# Tuning a minibinder along a strand of a DUF2750 protein

The surface this binder covers is an exposed strand, with a hydrophobic patch near one end and loops rich in charged residues alongside. It belongs to a DUF2750 domain-containing protein from Oceanospirillales.

Target sequence: MCNPLISIALSHFQHGRLFAAVDQFRRRFSMQYEPLASETAMLASAGDLQRLDYFLLRAFETEEIWTLKQGNQWFSREVILPGHDPVIAMPLWPYRKMALDAALDVWDDCRPEATSLEYFMEELVPSFIVSGIQLDVMPREDRPGCLITAEKLNSILEGIMDAGEYRLDG

Starting binder, 70 residues: RRSIILDVEIFDDGDRTTIRIRRRLGDAILIDIRVRYRDDDGRIQRRLTRIRIDENGVTIIRPVRFINLP

This is the structural model for those sequences.
Amino acid sequence: MCNPLISIALSHFQHGRLFAAVDQFRRRFSMQYEPLASETAMLASAGDLQRLDYFLLRAFETEEIWTLKQGNQWFSREVILPGHDPVIAMPLWPYRKMALDAALDVWDDCRPEATSLEYFMEELVPSFIVSGIQLDVMPREDRPGCLITAEKLNSILEGIMDAGEYRLDG
Amino acid sequence: RRSIILDVEIFDDGDRTTIRIRRRLGDAILIDIRVRYRDDDGRIQRRLTRIRIDENGVTIIRPVRFINLP
Repeated sequence: MCNPLISIALSHFQHGRLFAAVDQFRRRFSMQYEPLASETAMLASAGDLQRLDYFLLRAFETEEIWTLKQGNQWFSREVILPGHDPVIAMPLWPYRKMALDAALDVWDDCRPEATSLEYFMEELVPSFIVSGIQLDVMPREDRPGCLITAEKLNSILEGIMDAGEYRLDG
Repeated sequence: RRSIILDVEIFDDGDRTTIRIRRRLGDAILIDIRVRYRDDDGRIQRRLTRIRIDENGVTIIRPVRFINLP
């Protein structure tokens, strides 16, 4: 399911579209840690690629990644799509409120927890590659968002960093 | 998005409580199965399984019991 959508996402980021969108957003909107009403409306109908694009845009803007913890452990889920082998995936959101809403709706023994984007890229993603844990980017209430392997997400992140379209220090 | 509750079934045998909620969301049927029980170590465990049934088949999402991350 996500492979064709991931290919489209890679095309978008490889052509520098993320950098231009981040600059435009920063100039037109105040820096907020919660989604705008217009963003929520757009996400209600967003497909997998649009969810991944949105997540990456906001993660580079805020330099934070939000997910869930259960007790002292990072929360993850087994996801079984029709006709596919089971995968273990960690859900990701760019904002605390989105993670909180998911916890309150479905995962009520979990709480929102953030990491810096730097820690995510340097520590968590490599760990997910080794463990075979995938990422469920911007999950829907009733199904996954953009389900992507850690290897593919890492490749996208490295492409963005290598192109010089976004720098964490400046 | 709005779902319609089709039925709710509660099963409680003293040691294990199971709540099954079946809903319709558009063309899909959602089944949430919430289980609360005491494990062999005496700890209270809570599990949610969400099942989506639509024209593409069955999607199942449930928590993983043990996750060790940095």

The binder's fifth strand pairs with the target's strand around S76, E78 and I80, while its tail rests on target W74, L124 and F128. All structures and outcomes here are computed, not measured. Each trial is compared with the working design, the best so far, which at first is the starting binder.

## Trial 1: R1W

Binder R1, at the tip of the chain, has no stable contact with the target. True or false: R1W weakens binding.

Prediction: False; binding barely shifts.

The tryptophan only grazes target E141, probably too far out on the rim to bury its ring. R1 stays.

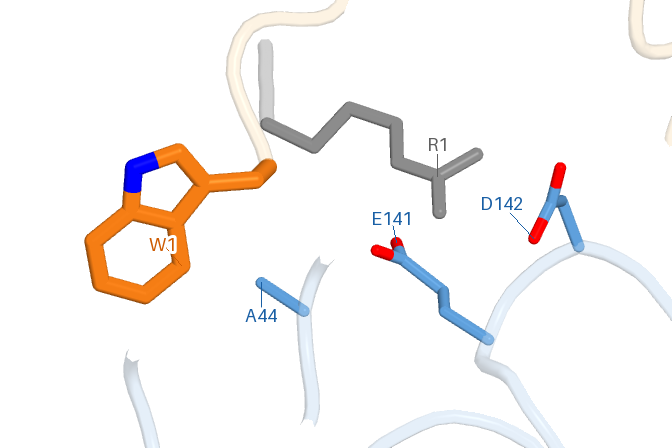
R1W near target E141 and D142, with the old side chain gray, the new one orange and target residues blue. The close-ups each come from a single predicted structure, whose polar contacts are dashed; the text counts only contacts that most of the models share.

## Trial 2: V64E

Binder V64 makes a backbone hydrogen bond with target S76 and lies against R77, E78 and I88. In which direction does V64E push binding?

Prediction: Nowhere; it stays about level.

The glutamate gives up those contacts, meets target F75 and sits near the like-charged D109. Binder F66 gains packing on target Q70, F75 and C110, which may offset the costs. The mutation is not kept.

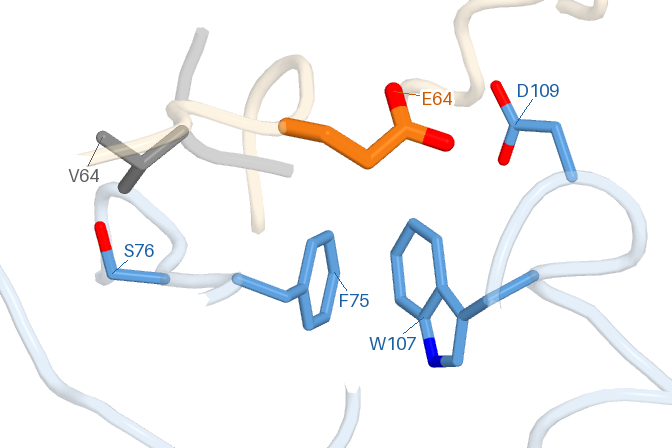
V64E beside target F75, S76 and D109, with the old binder laid onto the new pose.

## Trial 3: R46K and P63H

Binder R46 brushes target D109, and binder P63 rests on target F75 and W107. Would R46K with P63H be expected to raise or lower binding?

Prediction: Raise it, most likely.

K46 lightly touches target D108, H63 stays against F75, and binder F66 reaches F75 too. Replacing proline may suit a paired strand, but the mutations arrive together, so neither can take the credit. Both enter the working design.

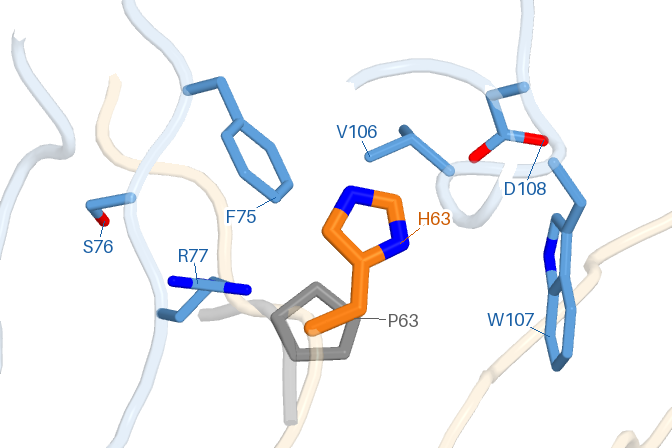
P63H among target F75, R77, V106 and W107.

## Trial 4: I67L

In the working design, binder I67 only skims target Q73. Would I67L be a step backward?

Prediction: No, a step forward.

L67 forms a backbone hydrogen bond with target W74 and packs against S76 and I133. Leucine branches farther from the backbone than isoleucine, which may let the strands close together here. I67L is carried forward.

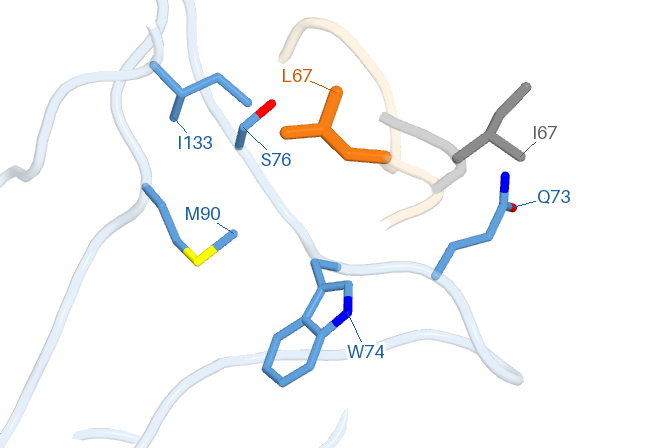
I67L near target Q73, W74, S76 and I133.

## Trial 5: R62Y and N68K

Binder R62 holds target E78 through both a backbone hydrogen bond and a salt bridge, while binder N68 hydrogen-bonds to target Q73. Would R62Y with N68K leave the binder binding any differently?

Prediction: Yes, much more weakly.

Y62 keeps the backbone bond and leans on E78, but cannot pair with its charge. K68 finds no lasting partner. Either loss could be responsible, and both mutations are dropped.

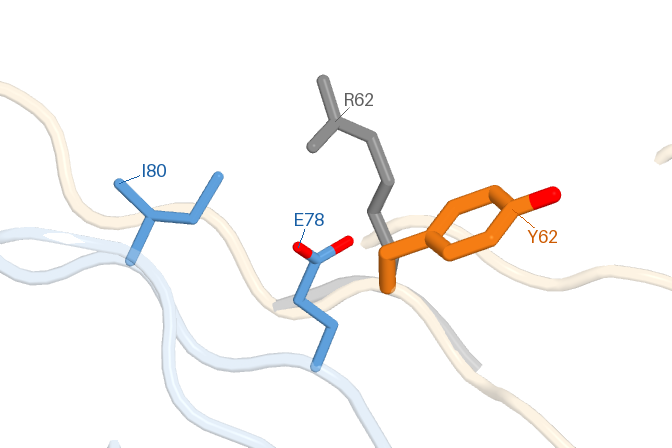
R62Y beside target E78 and I80.

## Trial 6: V64L

Binder V64 now makes only glancing contact with target S76, R77 and E78. Would the binder bind better or worse after V64L?

Prediction: Neither; it should be similar.

L64 restores the backbone hydrogen bond with S76, and binder R34 bonds to the backbone of target D105. The larger side chain finds no packing of its own, and the new bonds bring no clear benefit. V64 stays.

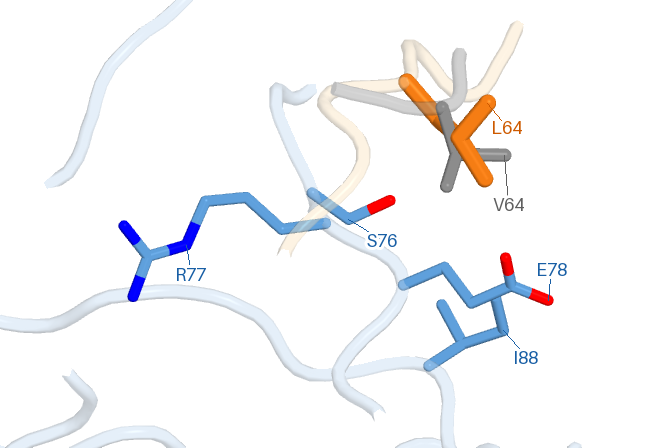
V64L near target S76, R77, E78 and I88.

## Trial 7: L69F

Binder L69 sits on the aromatic rings of target W74 and F128. True or false: L69F weakens binding.

Prediction: False; it hardly changes.

F69 keeps both partners and adds target S127, while binder P70 loses its packing on that serine. This looks like an even trade on a patch that accepts either hydrophobic residue. L69 stays.

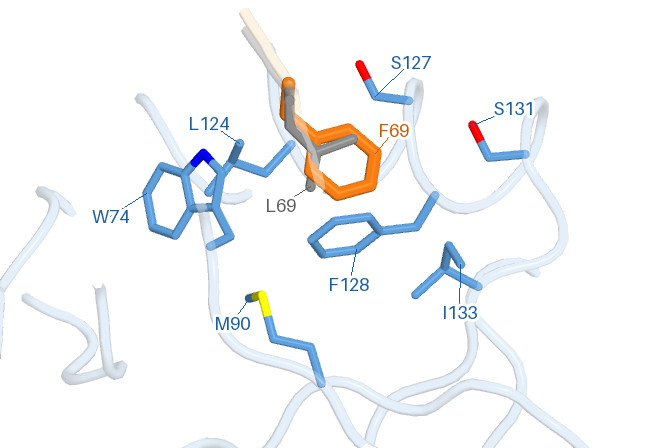
L69F against target W74, S127 and F128.

## Trial 8: V64G

Binder V64 still only brushes target S76, R77 and E78. In which direction does V64G push binding?

Prediction: Upward, and by a lot.

G64 hydrogen-bonds to the S76 backbone and binder R34 to that of target D105, but leucine achieves this much without a gain. The difference is that binder R65 now lies against target R77 and forms a salt bridge with E78. Glycine's flexibility may let the strand settle in a way that valine, glutamate and leucine do not. V64G joins the working design.

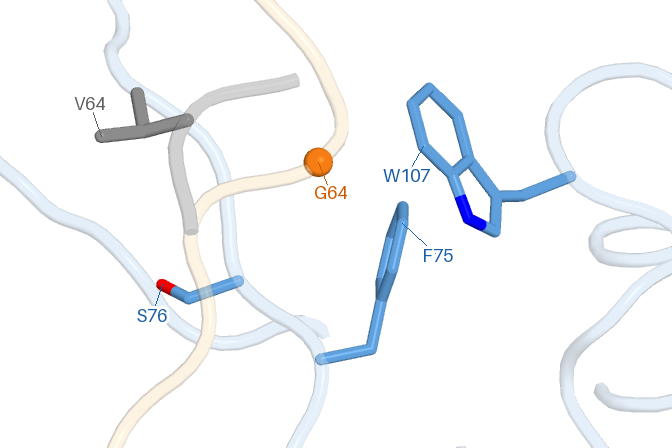
V64G near target F75, S76 and W107, with the old binder laid onto the new pose.

## Trial 9: L67M

Binder L67 pairs with the backbone of target W74 and nestles against S76 and I133. Is L67M expected to raise or lower binding?

Prediction: Lower it, most likely.

Methionine keeps the same partners, so the contacts do not explain the decline. Its flexible, unbranched chain may fit less snugly. L67 stays.

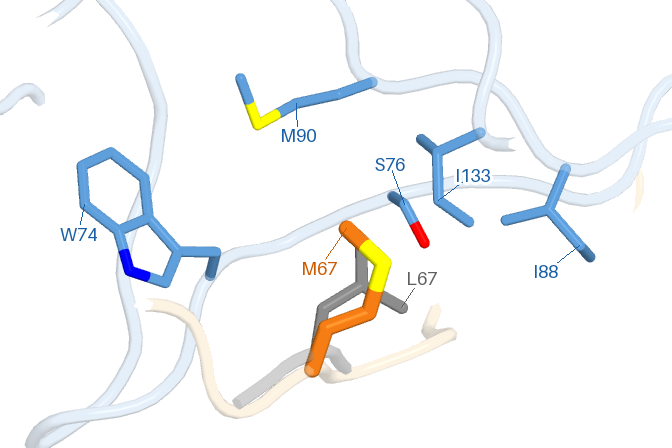
L67M near target W74, S76 and I133.

## Trial 10: H63L

Binder H63 now lies among target F75, R77, V106 and W107. Would H63L be a step backward?

Prediction: Yes, binding worsens sharply.

Leucine retains F75 and W107 but loses R77 and V106. Binder R23 also loses its salt bridge to target E141. A flat, polar ring probably suits this mixed aromatic and charged site better than a purely aliphatic group. H63 stays.

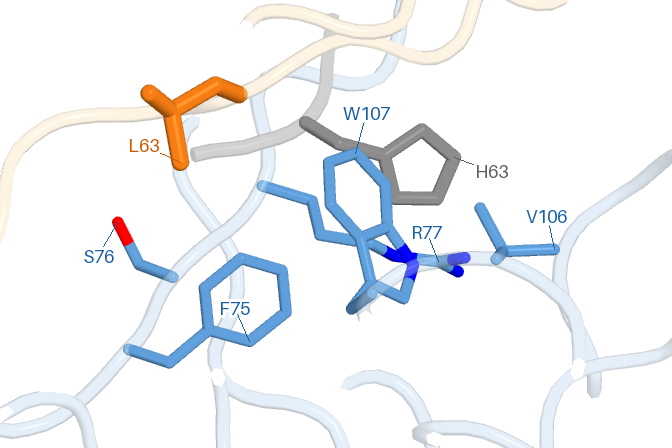
H63L among target F75, R77, V106 and W107.

## Trial 11: L67N

Binder L67 ties the strand to the backbone of target W74 and covers S76 and I133. Would L67N change how the binder binds?

Prediction: Yes, it binds far more weakly.

Asparagine barely reaches target Q73 and S76. The backbone bond to W74 disappears, as does the one between binder G64 and target S76. A short polar side chain seems unable to anchor this end of the strand. L67 stays.

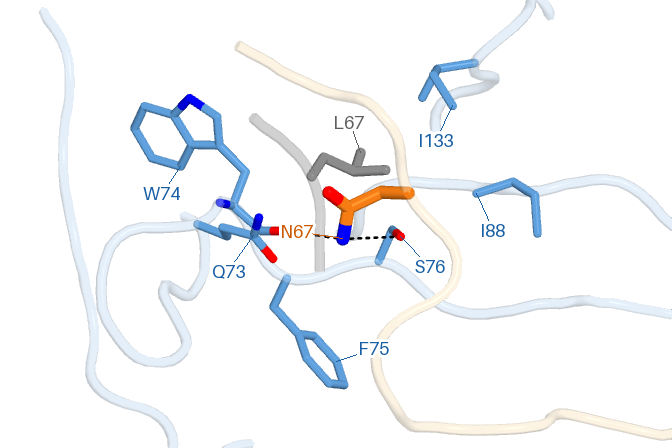
L67N near target Q73, W74, S76 and I133.

## Trial 12: I60F

Binder I60 meets target I80 through both a backbone hydrogen bond and side-chain packing. Would binding be better or worse after I60F?

Prediction: Much worse, apparently.

F60 preserves both interactions, leaving no clear local cause. Elsewhere, binder R23, L25 and R34 lose their holds on target E141, D142 and D105, respectively, although other contacts form. The bulkier ring may shift how the binder sits. I60 stays.

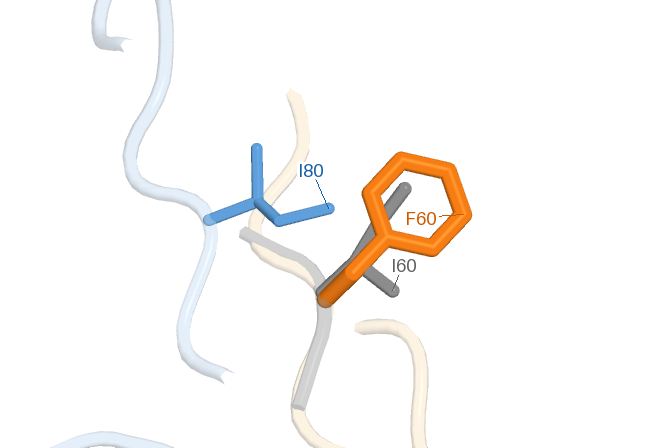
I60F against target I80.

## Trial 13: L67F and L69M

Binder L67 touches target W74, S76 and I133, and binder L69 touches W74, L124 and F128. True or false: L67F with L69M weakens binding.

Prediction: True, it becomes much weaker.

F67 extends its reach to target M90 and F128, and M69 keeps the leucine's partners. Yet binder K46 loses a salt bridge to target D108, and binder R34 its bond to D105. Crowding at the patch may disturb distant contacts, though neither mutation can be singled out. Both are dropped.

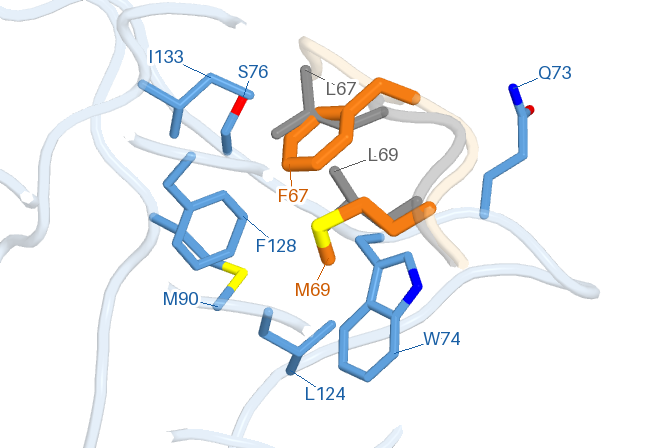
L67F and L69M against target W74, M90, L124, F128 and I133.

## Trial 14: L67M and N68S

Binder L67 contacts target W74, S76 and I133, while binder N68 now just grazes target Q73. Which way does L67M with N68S push binding?

Prediction: Steeply downward.

M67 keeps those partners and S68 still grazes Q73, but binder G64 loses its backbone bond to S76. L67M alone costs less, which suggests that serine adds to the damage, at least beside methionine. Neither is kept.

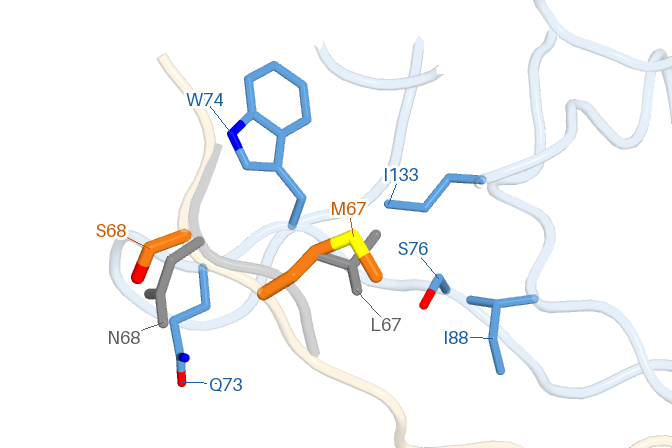
L67M and N68S near target Q73, W74, S76 and I133.

## Trial 15: R62K

Binder R62 binds the backbone of target E78 and pairs with its charge. Is R62K expected to raise or lower binding?

Prediction: Lower it, and substantially.

Lysine keeps the backbone bond and touches E78, but the salt bridge is gone, as it is with tyrosine. Positive charge alone seems insufficient; arginine's longer reach and broad guanidinium group probably matter. R62 stays.

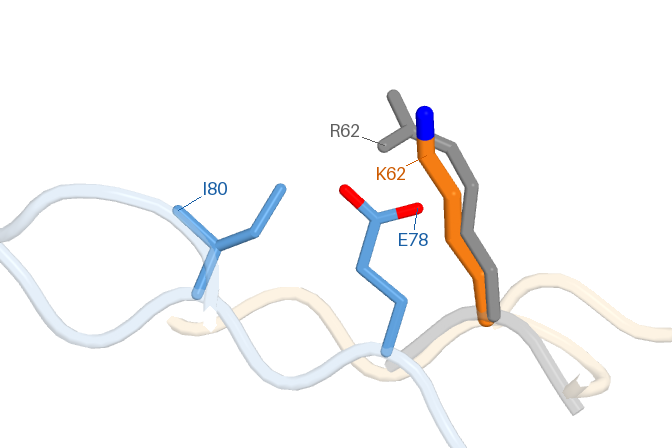
R62K beside target E78 and I80.

## Trial 16: G57Y

Binder G57, in a loop, lies just within touch of target P82. Would G57Y be a step backward?

Prediction: Yes, a large one.

Tyrosine packs against P82, but binder R23, L25 and R34 lose their contacts with target E141, D142 and D105. The loop may need glycine's backbone freedom to keep the binder seated. G57 stays.

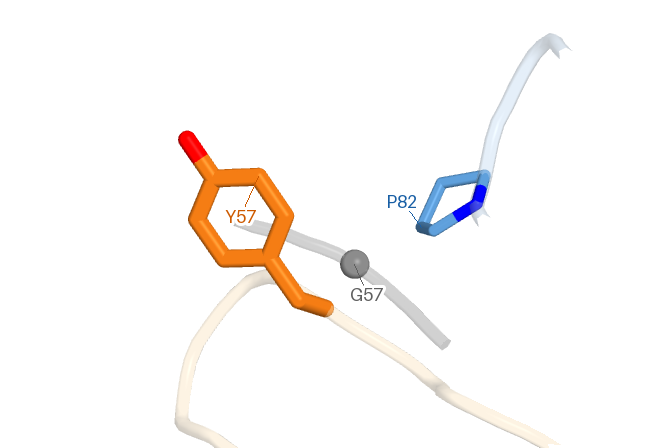
G57Y beside target P82.

## The final design

The best design overall carries R46K, P63H, V64G and I67L. It is predicted to bind far better than the starting binder, and its interface is modelled with confidence.

Final sequence: RRSIILDVEIFDDGDRTTIRIRRRLGDAILIDIRVRYRDDDGRIQKRLTRIRIDENGVTIIRHGRFLNLP

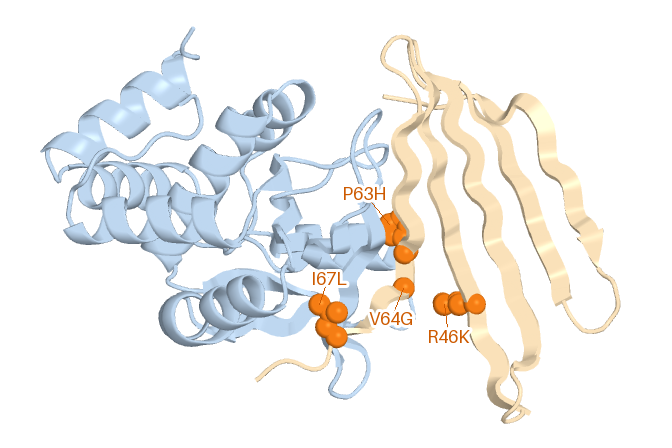
The whole final complex, with the target pale blue, the binder pale orange and side chains that differ from the start as orange spheres.

## What this target wants

The predictions favor a binder strand that pairs backbone to backbone with target W74, S76, E78 and I80. Along it, they favor binder isoleucine at 60 against target I80, arginine at 62 for E78, and histidine at 63 among F75, R77, V106 and W107. Glycine at binder position 64 appears to let R65 reach E78, and leucine at 67 fits best against target S76 and I133.

Binder position 69 accepts leucine or phenylalanine over target W74 and F128. On the flank, binder R23, K46, R50 and R52 meet the acidic target residues E141, D108 and D109, D105, and D142, respectively, though none is tested alone.

The predictions argue against aromatic bulk at binder positions 57 and 60, lysine at 62, leucine at 63, and methionine or asparagine at 67. They favor keeping the strand pairing and its surrounding polar contacts intact over adding packing at any one spot.